# Mutating a minibinder against ribosomal protein bL21

The surface this binder covers is made of β-strands and their connecting loops, where hydrophobic side chains lie among charged ones and exposed backbone. It belongs to the large ribosomal subunit protein bL21 of Endomicrobium trichonymphae.

Target sequence: MYAIIKTGGKQYKVEKGVSLVVEKLKGVEAGQEVILREVLLLADGEKLTVGKPIIESARVVAKVVSQKRGPKVLVFKRKPKKGYKKLQGHRQYVTELEITGINT

Starting binder, 65 residues: GMEEDVERAMREMKSWDEVMAIMHRMVEEYSSPRAIRRAADRIINWMIKNGIDVVVAGEENLLNQ

Folding the sequences together gives this model.
Amino acid sequence: MYAIIKTGGKQYKVEKGVSLVVEKLKGVEAGQEVILREVLLLADGEKLTVGKPIIESARVVAKVVSQKRGPKVLVFKRKPKKGYKKLQGHRQYVTELEITGINT
Amino acid sequence: GMEEDVERAMREMKSWDEVMAIMHRMVEEYSSPRAIRRAADRIINWMIKNGIDVVVAGEENLLNQ
């Protein structure tokens, strides 16, 4: 069983028991429960539910592990020869979550 | 058929919104839940492997932006 969720402008494949690092969620602290309501797709056994764009009845439950500023990420300002990732100095605030349940 | 839809999605799709449209079409047009689920998994796993718009949980960073 897994879900696709949207948070912070990004889509994530999640399963119960995995950790997830997302853009900072405001108003929560380590140890608190959060409910992720933008569930885009749910795969449960052979049943596939596709949102329009969200599945209104679905929720992903997570526990906040930490609120922190992420490490400095180098993002390239010009096209690199390897053709991926721009390099410039950037640190973003992130929330680490543990997925505790996927509920309908 | 469904195999052609999967191959087209993997060849041409660059975003979750485009893939969602294919997913809706598969759910409406085909009758085997098992086959639809396998097709969806193939597309999503391909997106993750190629860094296309979906991040798998369990990674410690926000790569694939």

All structures and binding changes here come from computation, and none has been observed experimentally. Each mutant is made from, and compared with, the best design so far, called the template. Mutated positions always belong to the binder, and their partners to the target.

## A40L + I48V + A57L + E59D

Q: Ala40 rests on the target's Leu48, and Ile48 on its Lys13. Ala57 pairs backbones with Lys13 beside Val14, Val18 and Leu20, while Glu59 has no steady partner. What do these mutations do to binding?

A: They are predicted to impair it severely. No reliable pose emerges. Larger side chains may crowd the two alanine sites, but no single mutation can be blamed.

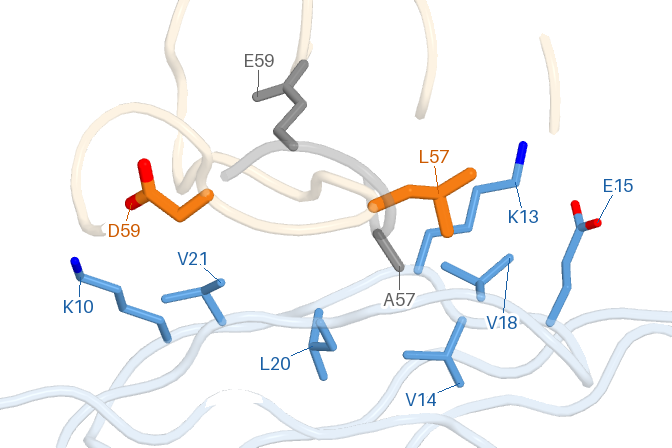
A57L and E59D near the target's Lys13, Val14, Val18 and Leu20, with old side chains gray, new ones orange and target residues blue. These views use one predicted model apiece and draw its polar contacts as dashes; the text counts only contacts that most of the models share.

## I44V + V54I + A57L + E59Q

Q: Ile44, in helix 3, lies against the target's Tyr2, Ile4 and Leu41. Val54 grazes the Gln11–Lys13 strand, Ala57 pairs with it, and Glu59 is free. Verdict?

A: Neutral in the prediction, so the template stays. Ile54 gains contact with the target's Tyr12, Gln59 brushes Val21, Val44 loosens and Leu57 loses the backbone pairing. Gains may offset losses, and A57L is tolerable in this company.

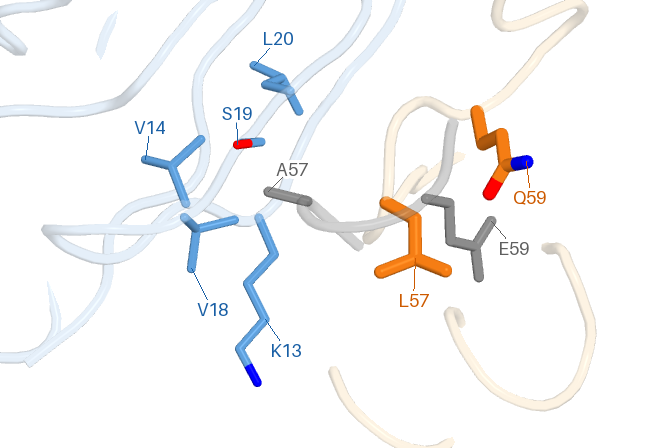
A57L and E59Q near the target's Lys13, Val18, Ser19 and Leu20.

## M23N + V55L

Q: Met23, in helix 2, covers the target's Leu41 and Val50. Val55 pairs backbones with Gln11 and Lys13 and leans on Tyr12. I'm worried these changes might wreck binding. Should I be?

A: Yes, predicted binding is far worse, with no trustworthy pose. Polar asparagine may suit the hydrophobic patch poorly, or leucine may fit the strand pairing less well.

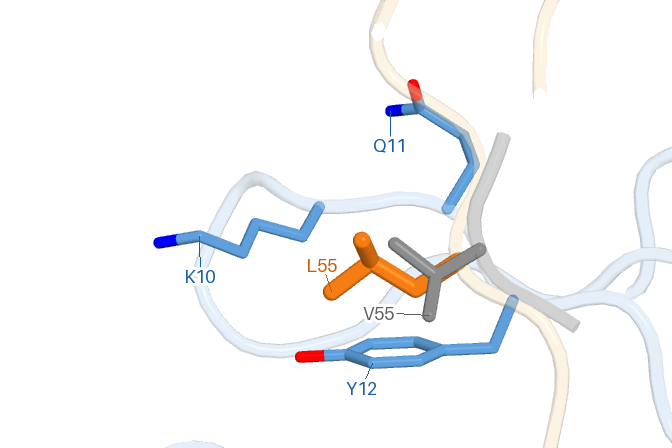
V55L beside the target's Lys10, Gln11 and Tyr12.

## M20Y + I36W + V54M + V55S

Q: Met20 touches the target's Leu40 and Pro53, Ile36 skims Leu48, and Val54 and Val55 follow the Gln11–Lys13 strand. How does binding respond?

A: It is expected to suffer badly, and no dependable complex forms. The new aromatic rings may be too bulky, and serine offers Tyr12 little surface.

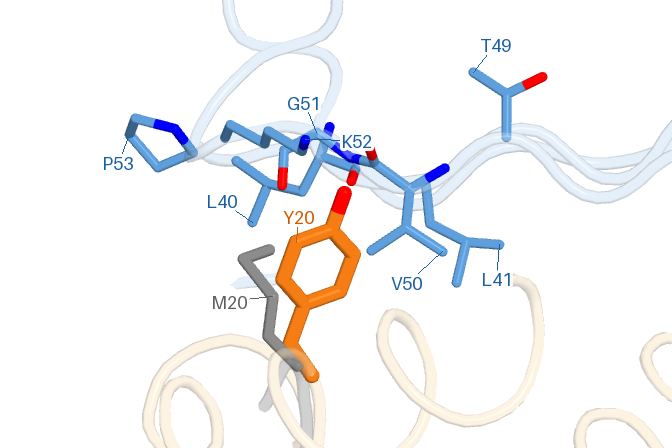
M20Y, laid onto the template's pose, near the target's Leu40, Val50 and Pro53.

## P33A + E60D

Q: Pro33 meets the target's Glu46, and Glu60 lightly touches Ser19 and Val21. What is the verdict?

A: Neutral, as modelled, and neither is kept. Ala33 only brushes Glu46, and Asp60 has no lasting contact, suggesting that both positions are peripheral.

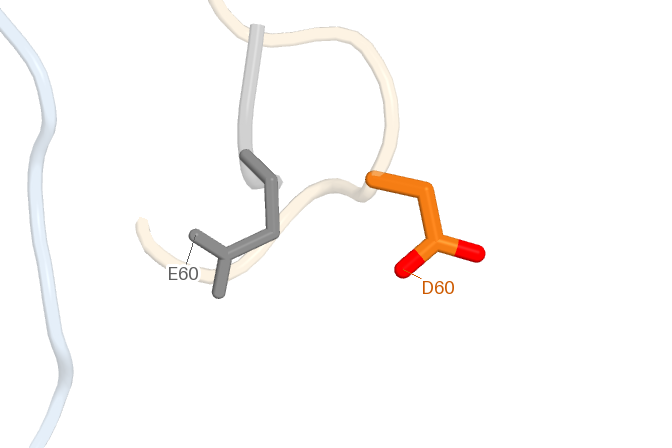
E60D, with the old binder laid onto the new pose and no target residue close enough to draw.

## D41K + A57G + L62H + L63D

Q: Asp41 hydrogen-bonds to the target's Tyr2, Ala57 nestles against Val14, Val18 and Leu20, and Leu62 covers Val21, Val22 and Val94. Leu63 has no regular partner. Is there cause for worry?

A: Yes, computed binding falls sharply and the pose shifts. Lys41 loses the hydrogen bond, His62 leaves the valines, and Gly57 keeps only its backbone pairing. These losses probably add up.

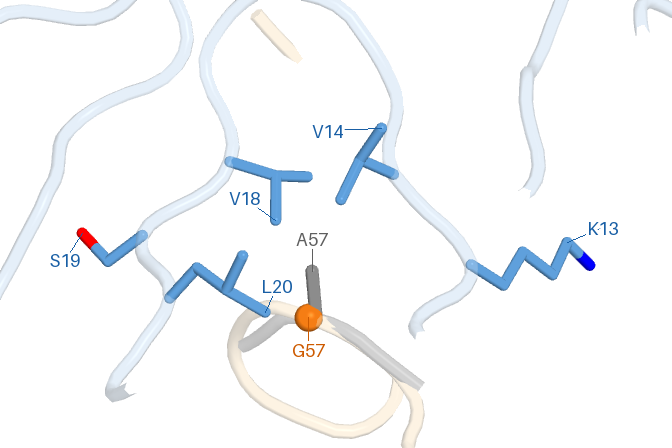
A57G near the target's Lys13, Val14, Val18 and Leu20.

## A40S + D41S

Q: Ala40 sits on the target's Leu48, and Asp41 bonds to Tyr2. Explain what two serines do here.

A: They weaken predicted binding. Ser40 still reaches Leu48, but Ser41 makes no bond to Tyr2, perhaps because it is shorter and uncharged. The binder's Asn45 and Ile48 also let go of the target's Lys13.

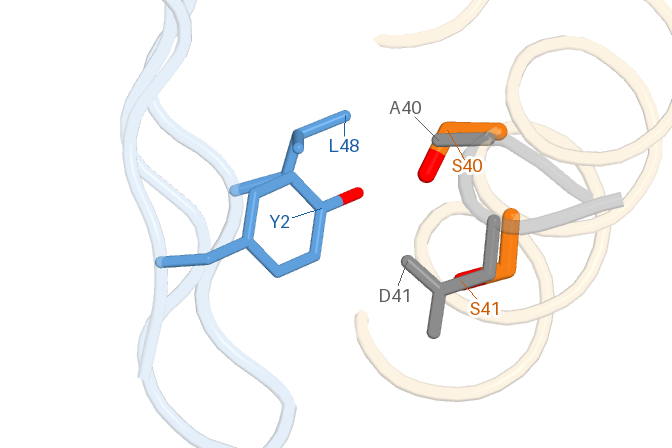
A40S and D41S with the target's Tyr2 and Leu48.

## P33I + R34Y

Q: Both Pro33 and Arg34 contact the target's Glu46, the arginine through a salt bridge. Verdict on replacing them?

A: Neutral by prediction, leaving the template in place. Ile33 grazes Glu46 and Lys47, and Tyr34 finds no steady partner. The salt bridge seems dispensable, as those exposed to water often are.

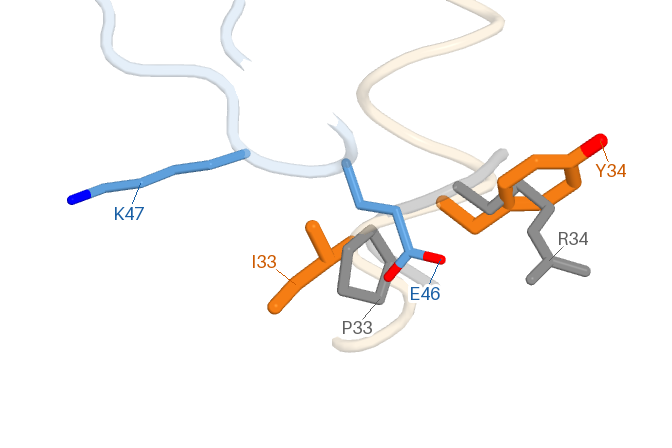
P33I and R34Y near the target's Glu46 and Lys47.

## M20K + R34Q + R37N + D41S

Q: Met20 lies on the target's Leu40 and Pro53, and Asp41 bonds to Tyr2. Arg34 and Arg37 meet Glu46, with Arg37 also touching Ala43 and bonding to Gly45's backbone. Might this wreck binding?

A: Yes, it is predicted to worsen greatly. Gln34 still touches Glu46, but Asn37 retains only the Gly45 bond, and Lys20 and Ser41 make glancing contact. Accumulated losses are the likely cause.

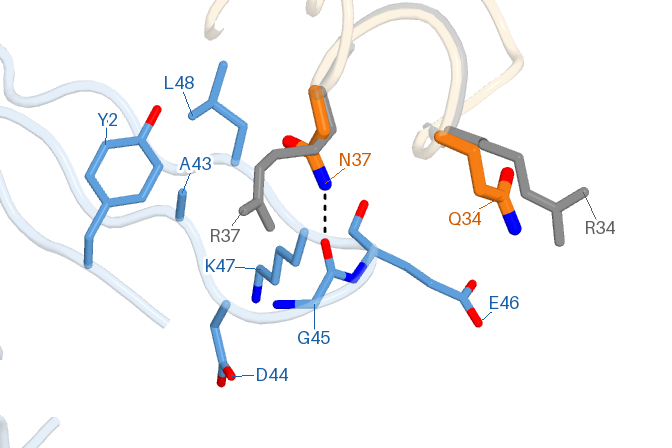
R37N and R34Q near the target's Ala43, Gly45 and Glu46.

## M20Q + H24R + A57M

Q: Met20 touches the target's Leu40 and Pro53. His24 lies along Val50 and Lys52 and bonds to Gly51's backbone. Ala57 pairs with Lys13. What happens to binding?

A: It is predicted to improve, and this mutant becomes the template. Gln20 hydrogen-bonds to the backbone of Leu40, Gly51 and Pro53. Arg24 keeps histidine's contacts, while Met57 pairs with Val21 instead. An amide satisfying exposed backbone is a plausible source of the gain, though it is not tested alone.

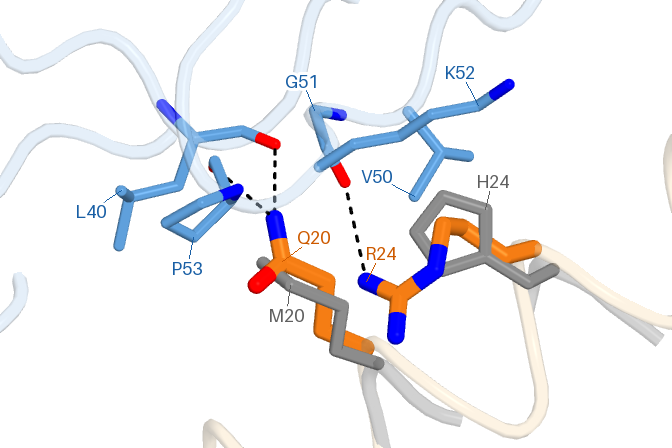
M20Q and H24R with the target's Leu40, Val50, Gly51, Lys52 and Pro53.

## Q20S + V27M + D41Y + L63F

Q: Gln20 bonds to the target's backbone and Asp41 to Tyr2. Val27 skims Leu48 and Val50, and Leu63 now touches Pro71. Your verdict?

A: Strongly detrimental in the model, which finds no convincing pose. Serine is probably too short to replace glutamine's bonds, and the larger residues may add crowding.

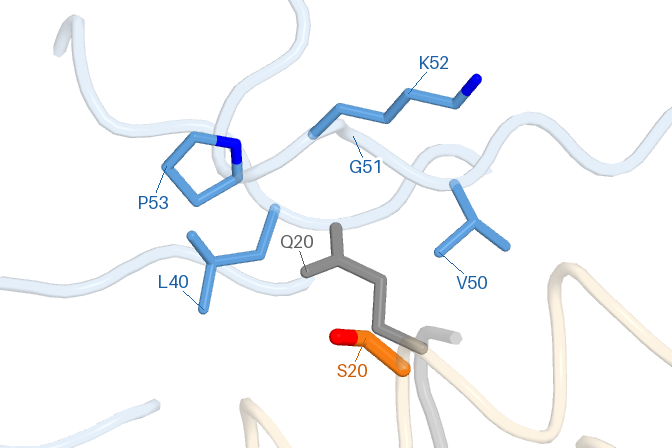
Q20S near the target's Leu40, Gly51 and Pro53.

## R24N + N61Q

Q: Arg24 touches the target's Val50 and Lys52 and bonds to Gly51, while Asn61 has no steady contact. Should these swaps worry me?

A: No, predicted binding is about the same, and the template stands. Asn24 keeps those contacts, Gln61 stays free, and the binder's Glu28 gains a salt bridge to Lys52. Position 24 apparently accepts varied hydrogen-bond donors.

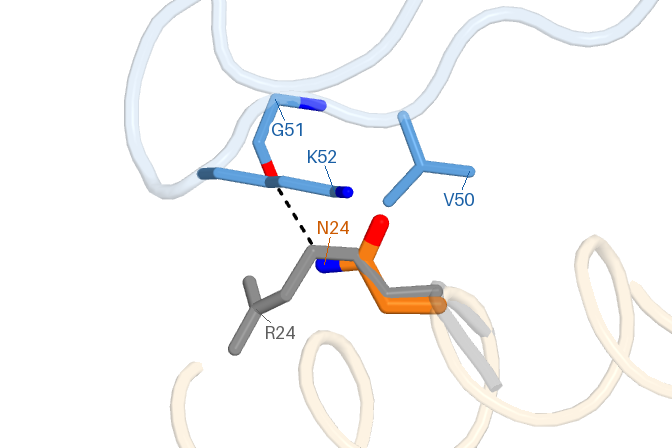
R24N with the target's Val50, Gly51 and Lys52.

## V55I + M57A

Q: Val55 pairs with the target's Gln11 and Lys13 and leans on Tyr12, while Met57 pairs with Val21. Explain the effect on binding.

A: The pair enhances predicted binding and is carried forward. Ile55 additionally reaches Lys10. Ala57 regains Lys13, Val14, Val18 and Leu20, and the binder's Gly58 pairs with Ser19 again. A small side chain probably lets the loop settle against both strands.

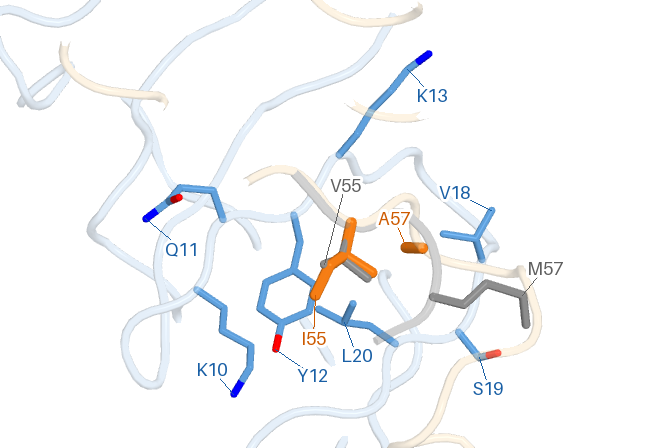
V55I and M57A with the target's Lys10 to Lys13 and Val18 to Leu20.

## R34L + I55E + V56L + Q65F

Q: Arg34 touches the target's Glu46, Ile55 meets Lys10 and Tyr12, Val56 grazes Lys13, and the terminal Gln65 rests on Pro71. Verdict?

A: Beneficial by prediction, giving a new template. Glu55 forms a salt bridge with Lys10 and keeps its backbone pairing. Leu56 lies against Lys13, Phe65 covers Val21, Val22 and Val94, and Leu34 still meets Glu46. The binder's Asp53 and Asn45 gain bonds to Gln11 and Lys13, respectively. Charge pairing and hydrophobic burial may both contribute.

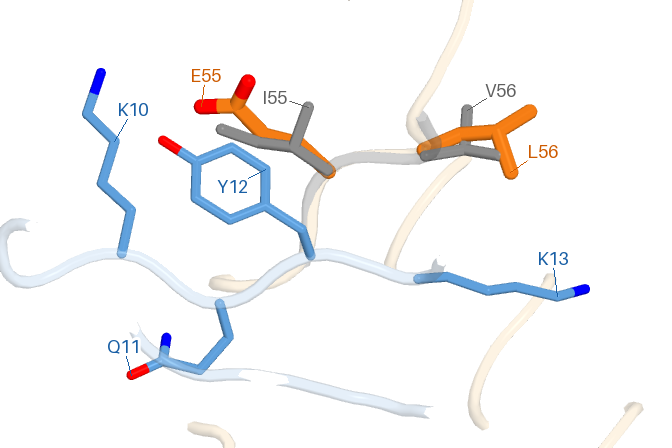
I55E and V56L with the target's Lys10, Gln11, Tyr12 and Lys13.

## V27M + A57I

Q: Val27 just reaches the target's Leu48 and Val50. Ala57 pairs with Lys13 and touches Val14 and Leu20. Could enlarging them wreck binding?

A: Yes, modelled binding drops steeply. Met27 makes fuller contact and Ile57 touches Val18 and Leu20, but its backbone pairing disappears, as do the bonds from the binder's Asp53 to Gln11. Isoleucine may lift the loop away, although V27M could share the blame.

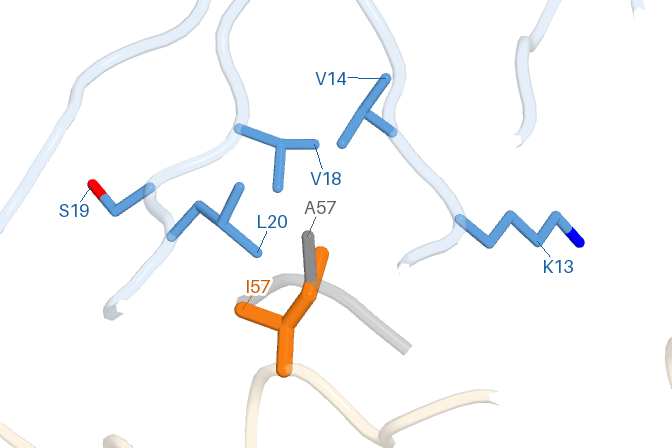
A57I near the target's Lys13, Val14, Val18 and Leu20.

## K14R + W16F + L34R + E55I

Q: Trp16 spans the target's Ile4, Gln11, Leu40 and Leu41. Leu34 touches Glu46, Glu55 bridges to Lys10, and Lys14 is free. What does this set do?

A: It leaves predicted binding roughly unchanged and is not adopted. Phe16 retains Ile4 and Leu40, and Ile55 trades the salt bridge for nonpolar contact. Reverting positions 34 and 55 without clear cost hints that Leu56 or Phe65 mattered more in the earlier gain.

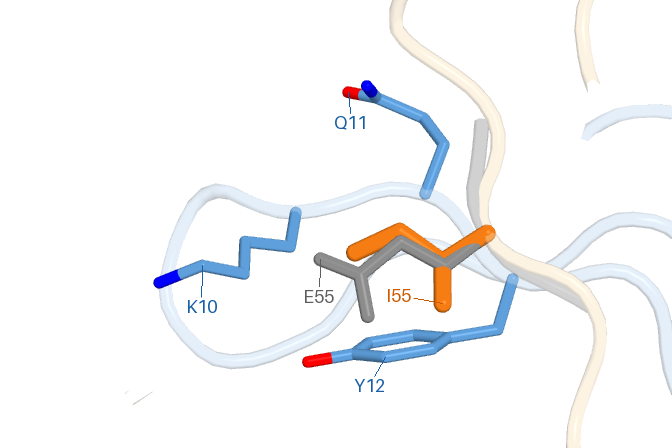
E55I beside the target's Lys10, Gln11 and Tyr12.

## M23I + L34H + N45L + V54A

Q: Met23 rests on the target's Val50, Leu34 on Glu46, Asn45 bonds to Lys13, and Val54 skims the Gln11–Lys13 strand. And the verdict?

A: Very detrimental, as computed. Ile23 moves to Leu41, His34 keeps Glu46, Leu45 loses contact and Ala54 only grazes Gln11. The Asn45 bond has vanished harmlessly before, so altered packing may matter more.

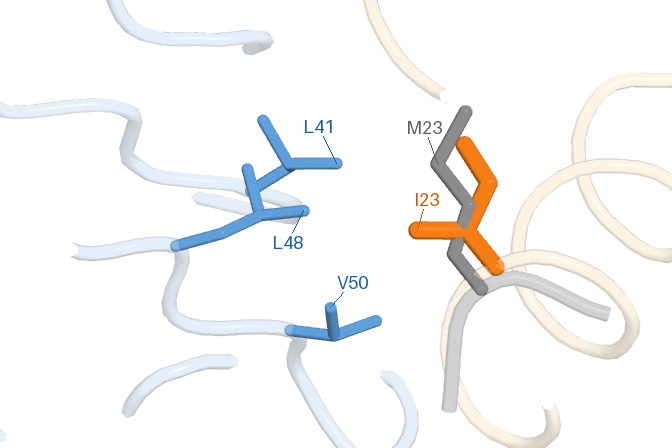
M23I with the target's Leu41, Leu48 and Val50.

## W16V + P33R + N45W + A57M

Q: Trp16 covers the target's patch around Ile4 and Leu40, Pro33 touches Glu46, and Asn45 and Ala57 bond to Lys13. Should I fear for binding?

A: Yes, it is predicted to be much worse, with no credible pose. Valine probably leaves the patch underfilled, and tryptophan may crowd Lys13. Met57 was tolerated earlier, so it is a less obvious culprit.

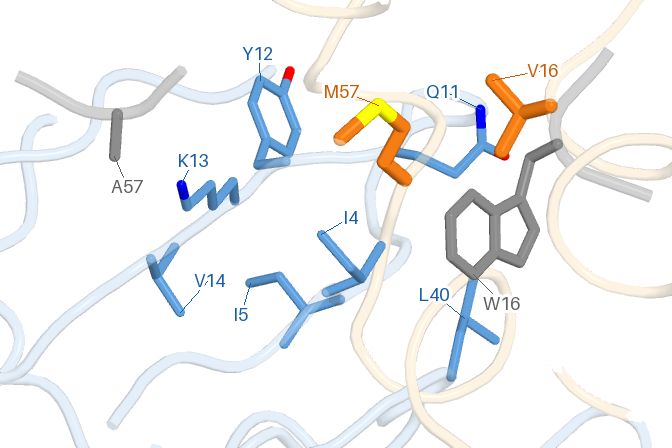
A57M and W16V, laid onto the template's pose, near the target's Ile4, Gln11, Lys13 and Leu40.

## The resulting design

The best design carries M20Q + H24R + R34L + V55E + V56L + Q65F. It is predicted to bind far better than the start, with a confidently modelled interface.

Final sequence: GMEEDVERAMREMKSWDEVQAIMRRMVEEYSSPLAIRRAADRIINWMIKNGIDVELAGEENLLNF

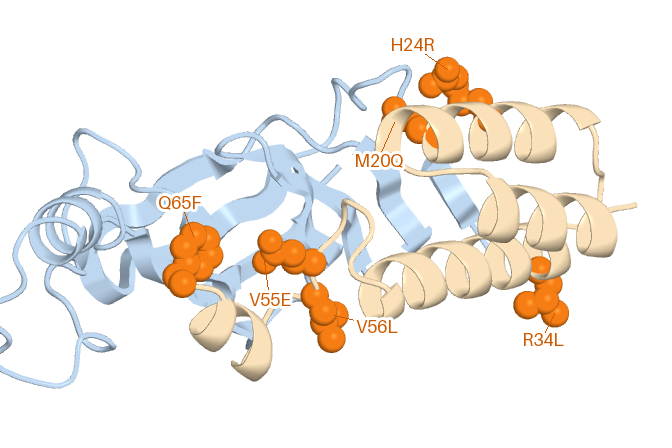
The final complex, with the target pale blue, the binder pale orange and side chains that differ from the start as orange spheres.

## What this target wants

The predictions favor hydrophobic cover for the target's Ile4, Leu40, Leu41 and Val50, supplied by an aromatic at binder position 16, Met23 and Ile44. Alongside these, they favor Gln20 for the target's exposed backbone, Asp41 for its Tyr2, and a hydrogen-bond donor at position 24.

They also favor a binder loop that pairs with the target's strands, with glutamate or isoleucine at 55, leucine at 56 and alanine at 57. Phe65 covers the target's valine cluster, with Leu62 beside it. Binder positions 33 and 34 appear permissive.

Changes to avoid, judging from mutants that combine several, include replacing Asp41 or Met23, shrinking position 16 to valine, shortening Gln20, and putting methionine at 27 or isoleucine at 57.